User: The target is rodent Unc-45 myosin chaperone A: MTASSAEQLRKEGNELFKCGDYEGALTAYTQALDLGATPQDRAVLHRNRAACHLKLEEYEKAETEASKAVLTLETGVPSPTSV

The starting binder is a nanobody: QVQLVESGGGLVQAGGSLRLSCAASGRTDSIKAMGWFRQAPGKEREIVGAINLEDGNTYYADSVRGRVTISRDYAQNTVYLQMNSLKPEDTAVYYCAAGKRPGWFLIRREKMYDYWGQGTQVTVSS

Here is the predicted structure of the unmutated complex.
């Protein structure tokens, strides 16, 4: 099974976030990162993952994702995707 | 506004096959996704497989991949779940679900489904 695009997965993650499925949203954003995106799009995905982790009360992971978003914008280097 | 009725469950020996049916009625024009879920005793309900009705894309959970197939009959407003090489761990109540939100990933998530059938029992003996 393949996704159609990172943008589609991000939008689907947003829908899941709205309905409170934060684990589902996190997974969708992760797959969007795996497909590769512009540094700007990747930074948004990391920020969105941080929001998921905040809702799940996983504060260390949220801080890590927020840091990845900032680093991605500053360097343009793809950050690693991780659980 | 949408009713889903499962049928085809029953008792089967390990290694056997069953085909479940889900008949949809009512205001079905808004349905864009159909999914099959199952719940074994003492466990949370989990996805088995799903189909995006707009593009025909299917998803199957890893635990059943290669052993199940979803198909549909537009003339009968019916979706089928063909299950082969059944194992005792497949024993569960199987639910059909329908949703209004098509998508590559959305069809995999239980919260995206608005309508649910009553469930049909599948029991696989060893």
């Amino acid at each position: 099974m393949t996704a159609s695009s990172a943008e589609q997965l991000r939008k689907e993650g947003n829908e899941l976030f709205k309905c409170g499925d934060y684990e589902g949203a996190l997974t969708a954003y992760t797959q969007a990162l795996d497909l590769g995106a512009t540094p700007q799009d990747r930074a948004v995905l990391h920020r969105n993952r941080a929001a998921c982790h905040l809702k799940l009360e996983e504060y260390e992971k949220a801080e890590t994702e927020a840091s990845k978003a900032v680093l991605t914008l500053e360097t343009g280097v793809p950050s690693p995707t991780s659980v | 506004q949408v009713q889903l009725v499962e049928s085809g469950g029953g008792l089967v020996q390990a290694g056997g096959s069953l085909r479940l049916s889900c008949a949809a009625s009512g205001r079905t024009d808004s349905i864009k996704a159909m999914g099959w879920f199952r719940q074994a005793p003492g466990k949370e309900r989990e996805i088995v497989g799903a189909i995006n009705l707009e593009d025909g894309n299917t998803y199957y959970a890893d635990s059943v991949r290669g052993r199940v197939t979803i198909s549909r009959d537009y003339a009968q407003n019916t979706v089928y779940l063909q299950m082969n090489s059944l194992k005792p761990e497949d024993t569960a109540v199987y639910y059909c679900a329908a949703g209004k939100r098509p998508g590559w990933f959305l069809i995999r998530r239980e919260k995206m489904y608005d309508y649910w059938g009553q469930g049909t029992q599948v029991t696989v003996s060893s």

Expert: All structures and binding effects here are computed, not measured.

User: The first design makes p.Trp104Glu and p.Phe105Leu in the binder's CDR3, numbering sequentially along each chain. Trp104 rests on target Met1, Thr2, Ala3 and Leu9, and Phe105 on target Leu16, Gly24, Thr27 and Ala28. Is binding predicted to be weaker or stronger?

Expert: It is predicted to be stronger, so this becomes the parent sequence. Both positions keep their backbone hydrogen bonds to target Glu12. Glu104 gives up the tryptophan's packing, while Leu105 meets target Leu9, Thr27, Ala28 and Gln31. Less bulk may suit these helices, though neither substitution is isolated.

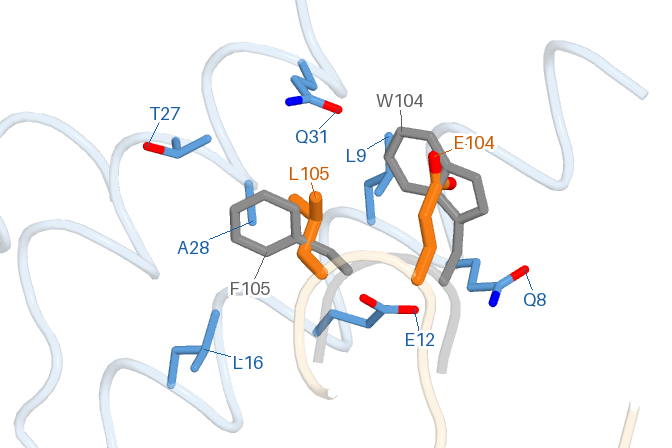
Binder p.Trp104Glu and p.Phe105Leu, old side chains gray and new ones orange, with target Leu9, Glu12 and Gln31 in blue. Only one of the repeated predictions is pictured each time, with dashes for its possible hydrogen bonds; a bond that most other predictions lack is treated as absent in the text.

User: Next come p.Lys100Pro and p.Leu105Ile. Lys100 has no lasting target contact, and Leu105 sits as just described. Is weaker binding than the parent sequence's expected?

Expert: No, better binding is expected, and both carry forward. Ile105 trades target Gln31 for Leu16, while binder Lys111 leaves target Asp21 and rests on Cys19. Pro100 makes no lasting contact. Proline may stiffen the loop, or isoleucine may fit better.

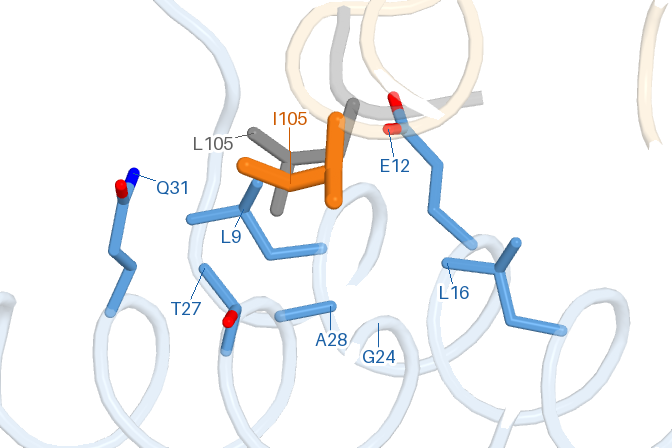
Binder p.Leu105Ile with target Leu9, Leu16, Thr27 and Ala28.

User: Binder Arg101 forms a salt bridge with target Glu15, and Gly103 grazes target Glu12. Would p.Arg101Asn with p.Gly103Ala hurt predicted binding?

Expert: Yes, they are predicted to hurt badly, so the parent sequence stays. No reliable binding arrangement emerges, leaving the new contacts unknown. The loop may need a backbone bend that glycine adopts most easily.

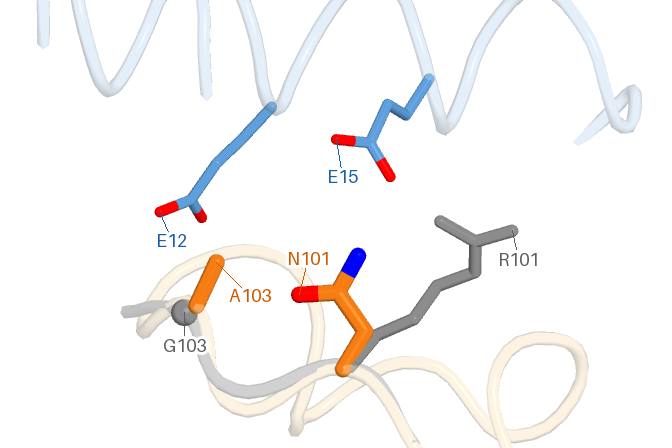
Binder p.Arg101Asn and p.Gly103Ala overlaid on the parent pose, with target Glu12 and Glu15.

User: What is expected of p.Gly103Val with p.Arg108Phe, replacing that glycine and an arginine that hydrogen-bonds to target Gln31?

Expert: Much diminished binding is expected, with no dependable pose. Valine could strain the loop, and phenylalanine's side chain cannot supply the hydrogen bond.

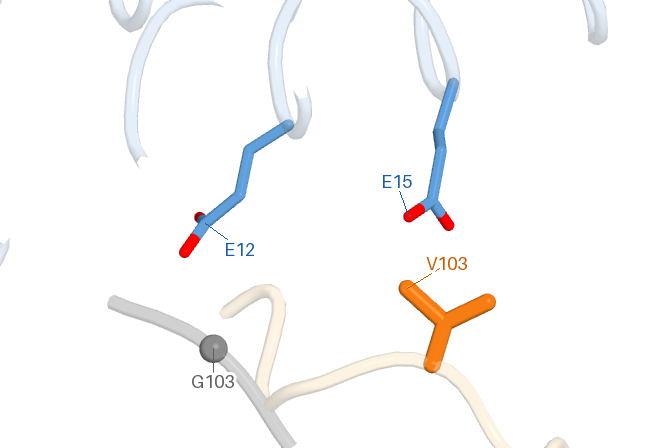
Binder p.Gly103Val overlaid on the parent pose, with target Glu12 and Glu15.

User: In the parent sequence, Glu104 now hydrogen-bonds to target Ser4 and Gln31. Arg109 lies against target Leu16 and Gly24 and forms a salt bridge with Asp21. Is the design with p.Glu104Asp and p.Arg109Gln predicted to bind more weakly or more strongly?

Expert: Far more weakly, by prediction, and its placement is uncertain. Aspartate shortens the reach and glutamine removes the positive charge; either could matter.

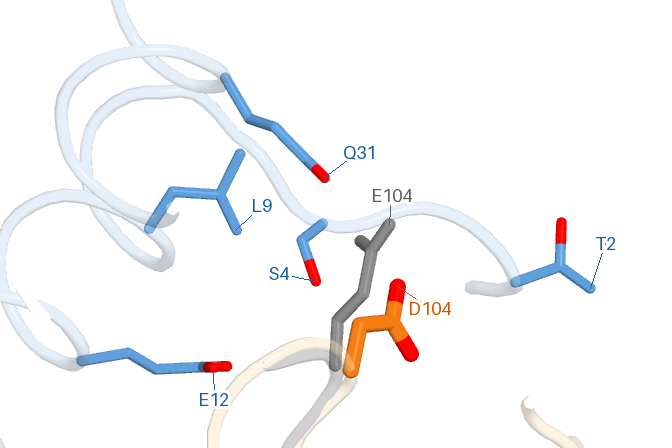
Binder p.Glu104Asp overlaid on the parent pose, with target Ser4 and Gln31.

User: Is weaker binding expected from p.Arg101Lys with p.Lys111Ile? The old residues contact target Glu15 and Cys19, respectively.

Expert: Yes, much weaker binding is expected, without a trustworthy pose. Keeping the charge at 101 is not enough here, and branched isoleucine may fit poorly where flexible lysine lies near target Asp21.

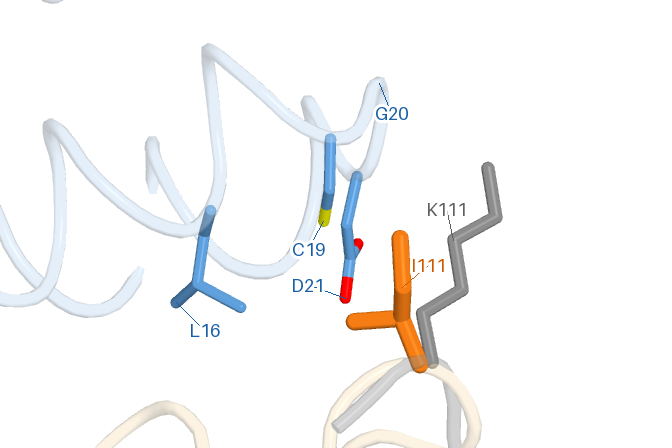
Binder p.Lys111Ile overlaid on the parent pose, with target Cys19, Gly20 and Asp21.

User: Would p.Gly103Asn with p.Glu104Ser hurt? They replace the glycine beside target Glu12 and the glutamate reaching target Ser4 and Gln31.

Expert: Yes, a large loss is predicted, and the new contacts are unclear. Serine may be too short, while asparagine may crowd the glycine's space.

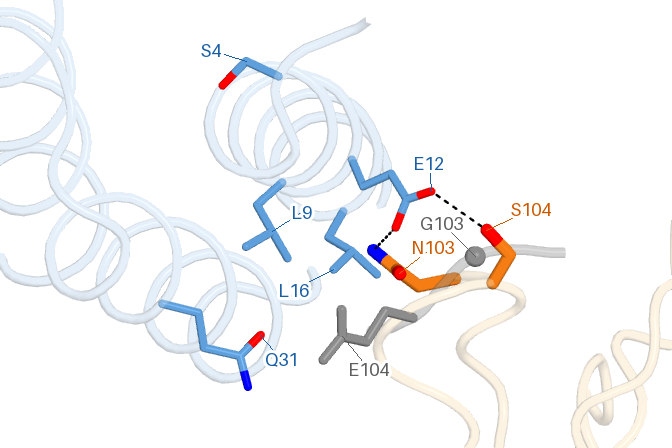
Binder p.Gly103Asn and p.Glu104Ser with target Ser4, Glu12 and Gln31.

User: What is the expected outcome of p.Arg101Lys with p.Ile105Leu? Arg101 pairs with target Glu15, and Ile105 nestles among target Leu9, Leu16, Thr27 and Ala28.

Expert: Predicted binding is sharply diminished, with no settled pose to explain it. Leu105 appears in an earlier improvement, which casts suspicion on Lys101, although leucine might behave differently alongside Pro100.

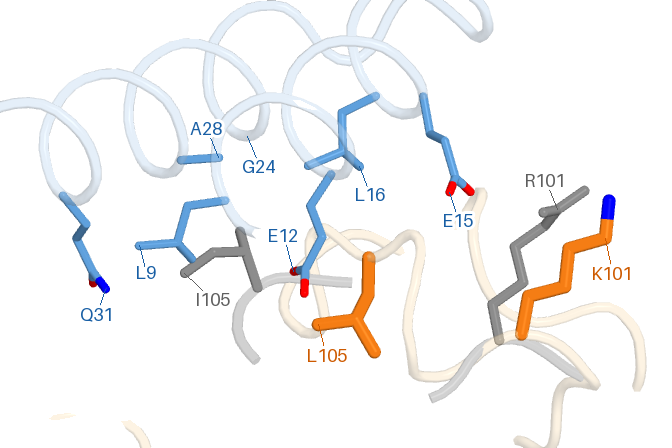
Binder p.Arg101Lys and p.Ile105Leu overlaid on the parent pose, with target Glu15, Leu16 and Ala28.

User: Asn57, in the binder's CDR2, brushes target Thr2, while Arg109 pairs with target Asp21. Would p.Asn57His with p.Arg109Tyr make predicted binding weaker or stronger?

Expert: It is predicted to be much weaker, and the binder cannot be placed reliably. Tyrosine, like glutamine, cannot form the salt bridge, a plausible cause, though histidine may contribute.

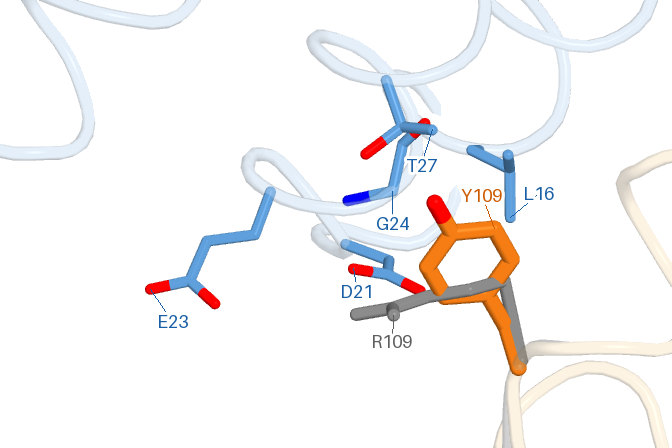
Binder p.Arg109Tyr overlaid on the parent pose, with target Leu16, Asp21 and Gly24.

User: With p.Glu104Trp and p.Ile105Phe, the starting aromatics replace the residues touching target Ser4 and Leu16. Would weaker binding be expected?

Expert: Yes, far weaker binding is predicted. Trp104 meets target Met1 and Leu9 but lacks the hydrogen bonds to Ser4 and Gln31. Phe105 exchanges target Leu16 for Gln31, and binder Lys111 regains target Asp21. Both backbone bonds to target Glu12 persist, suggesting that side-chain fit makes the difference.

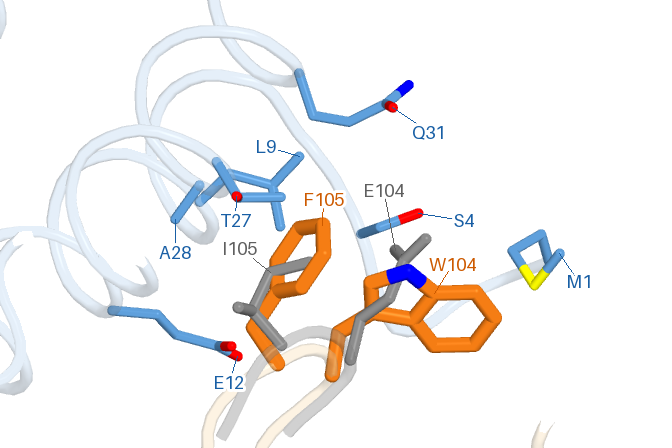
Binder p.Glu104Trp and p.Ile105Phe with target Met1, Leu9 and Gln31.

User: Would p.Gly103Asp with p.Ile105Val hurt? The glycine skims target Glu12, and the isoleucine covers the patch around target Leu16.

Expert: Yes, they are predicted to hurt severely, leaving no convincing pose. Aspartate may distort the loop or repel target Glu12, and valine offers less nonpolar surface.

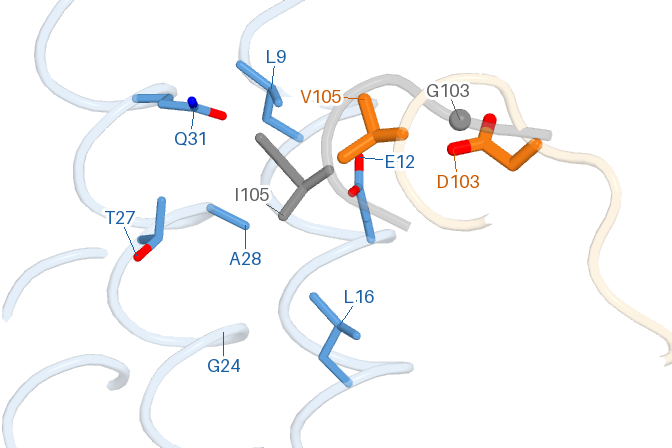
Binder p.Gly103Asp and p.Ile105Val with target Glu12, Leu16 and Ala28.

User: Binder Leu106 lies against target Glu12, Glu15 and Leu16, with a backbone bond to Glu12, and Arg108 bonds to target Gln31. What is expected of p.Leu106Asp with p.Arg108Leu?

Expert: Greatly diminished binding is expected, with contacts unresolved. Aspartate would bring negative charge beside two glutamates, and leucine at 108 would forfeit the hydrogen bond.

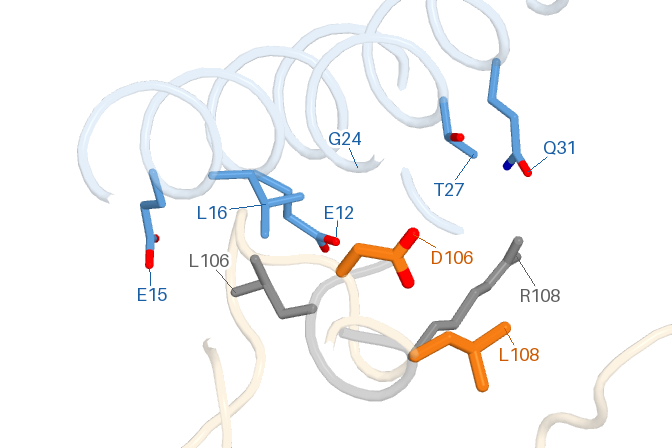
Binder p.Leu106Asp and p.Arg108Leu overlaid on the parent pose, with target Glu12, Glu15 and Gln31.

User: Is binding predicted to be weaker or stronger with p.Leu106Tyr and p.Lys111Leu? They replace that same leucine and the lysine on target Cys19.

Expert: It is predicted to be far weaker, with no credible pose. Tyrosine may be too bulky against the helix, and leucine at 111 removes a positive charge near target Asp21.

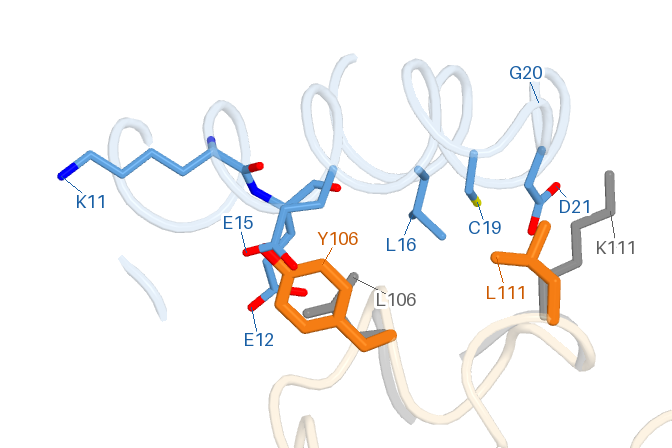
Binder p.Leu106Tyr and p.Lys111Leu overlaid on the parent pose, with target Glu15, Leu16 and Cys19.

User: Both residues changed by p.Glu104Gly and p.Leu106Tyr hold target Glu12 through their backbones. Is this design expected to bind less well?

Expert: Yes, a steep drop is expected, and the arrangement is uncertain. Glycine removes the side-chain hydrogen bonds at 104, and tyrosine may again crowd the helix.

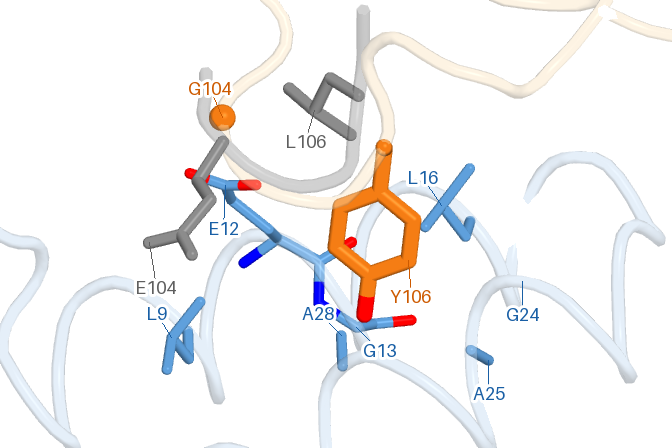
Binder p.Glu104Gly and p.Leu106Tyr overlaid on the parent pose, with target Leu9, Glu12 and Leu16.

User: Would p.Arg101Gln with p.Pro102Ala hurt? Arg101 has its salt bridge to target Glu15, while Pro102 makes no consistent contact.

Expert: No, they are actually predicted to help, and both enter the parent sequence. Gln101 only grazes target Glu15, and Ala102 has no regular partner. Binder Lys111 gains packing against target Asp21, while binder Met112 loses target Cys19. The salt bridge thus appears dispensable. The contacts do not clearly explain the gain; the loop may settle more comfortably.

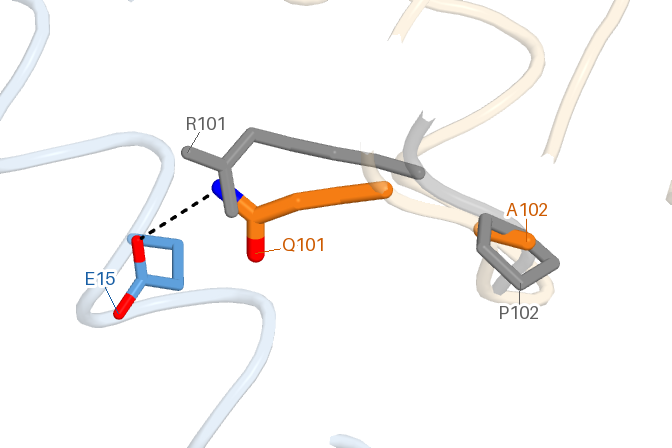
Binder p.Arg101Gln and p.Pro102Ala with target Glu15.

User: What is expected of p.Gln101Asn with p.Leu106Tyr? Gln101 brushes target Glu15, and Leu106 now rests on target Glu12 and Leu16.

Expert: Much diminished binding is expected, with no reliable pose, so neither is kept. Every design with Tyr106 fares badly, which suggests crowding, but each carries another substitution too.

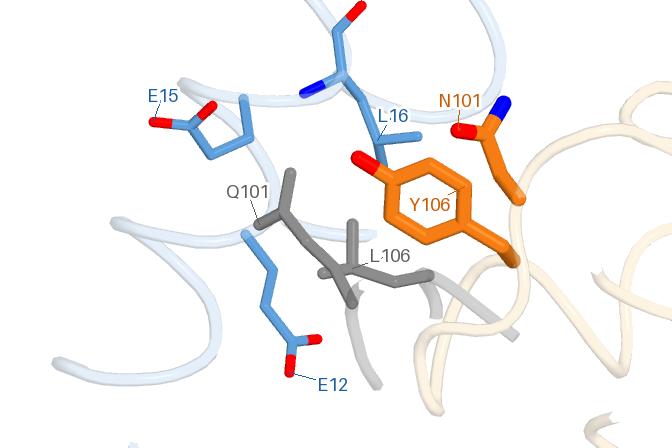
Binder p.Gln101Asn and p.Leu106Tyr with target Glu12, Glu15 and Leu16.

User: Binder Glu104 both packs against and hydrogen-bonds to target Ser4, while Arg108 now just skims target Gln31. Would p.Glu104Asp with p.Arg108Ile weaken or strengthen predicted binding?

Expert: They are predicted to weaken it greatly. Asp104 keeps the hydrogen bonds to target Ser4 and Glu12 but loses the packing, and Ile108 makes no lasting contact. Glutamate's length may matter, though such small contact changes hardly explain so large a drop.

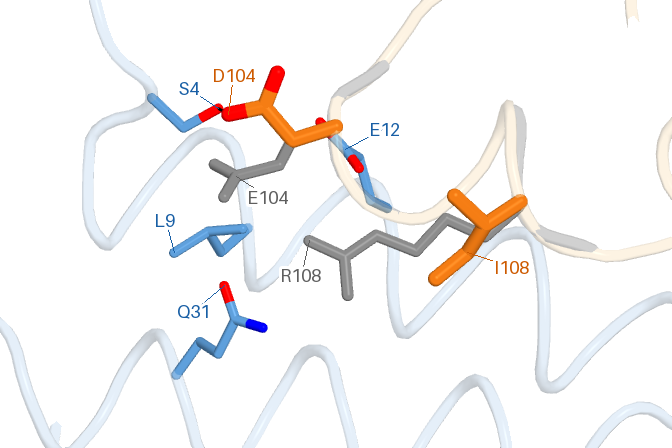
Binder p.Glu104Asp and p.Arg108Ile with target Ser4, Glu12 and Gln31.

User: Which design is best overall?

Expert: The one carrying p.Lys100Pro, p.Arg101Gln, p.Pro102Ala, p.Trp104Glu and p.Phe105Ile, which has a confidently modelled interface and is predicted to bind far better than the start: QVQLVESGGGLVQAGGSLRLSCAASGRTDSIKAMGWFRQAPGKEREIVGAINLEDGNTYYADSVRGRVTISRDYAQNTVYLQMNSLKPEDTAVYYCAAGPQAGEILIRREKMYDYWGQGTQVTVSS

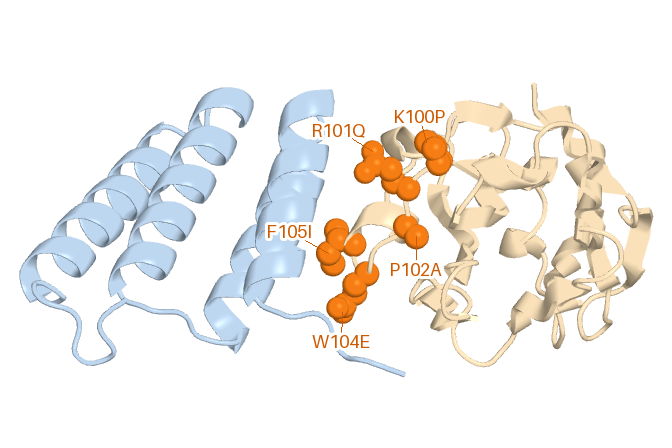
The final complex, target pale blue and binder pale orange, with side chains that differ from the start as orange spheres.

User: What does this target want from a binder?

Expert: The predictions favor a CDR3 whose backbone at 104 to 106 hydrogen-bonds to target Glu12. They favor glutamate at 104 reaching target Ser4, and medium-sized aliphatic side chains next to it: Ile105 against target Leu16, Thr27 and Ala28, and Leu106 against target Glu12 and Leu16. Long, positive Arg109 and Lys111 suit the region around target Asp21, and Met112 adds nonpolar contact with target Leu16.

They also favor keeping binder Gly103 and Arg108, whereas 101 need not be charged. They disfavor aromatics at 104 to 106, shorter residues at 104, acids at 103 or 106, and neutral residues at 109 or 111. Because every design pairs two substitutions, each single-position preference remains an inference.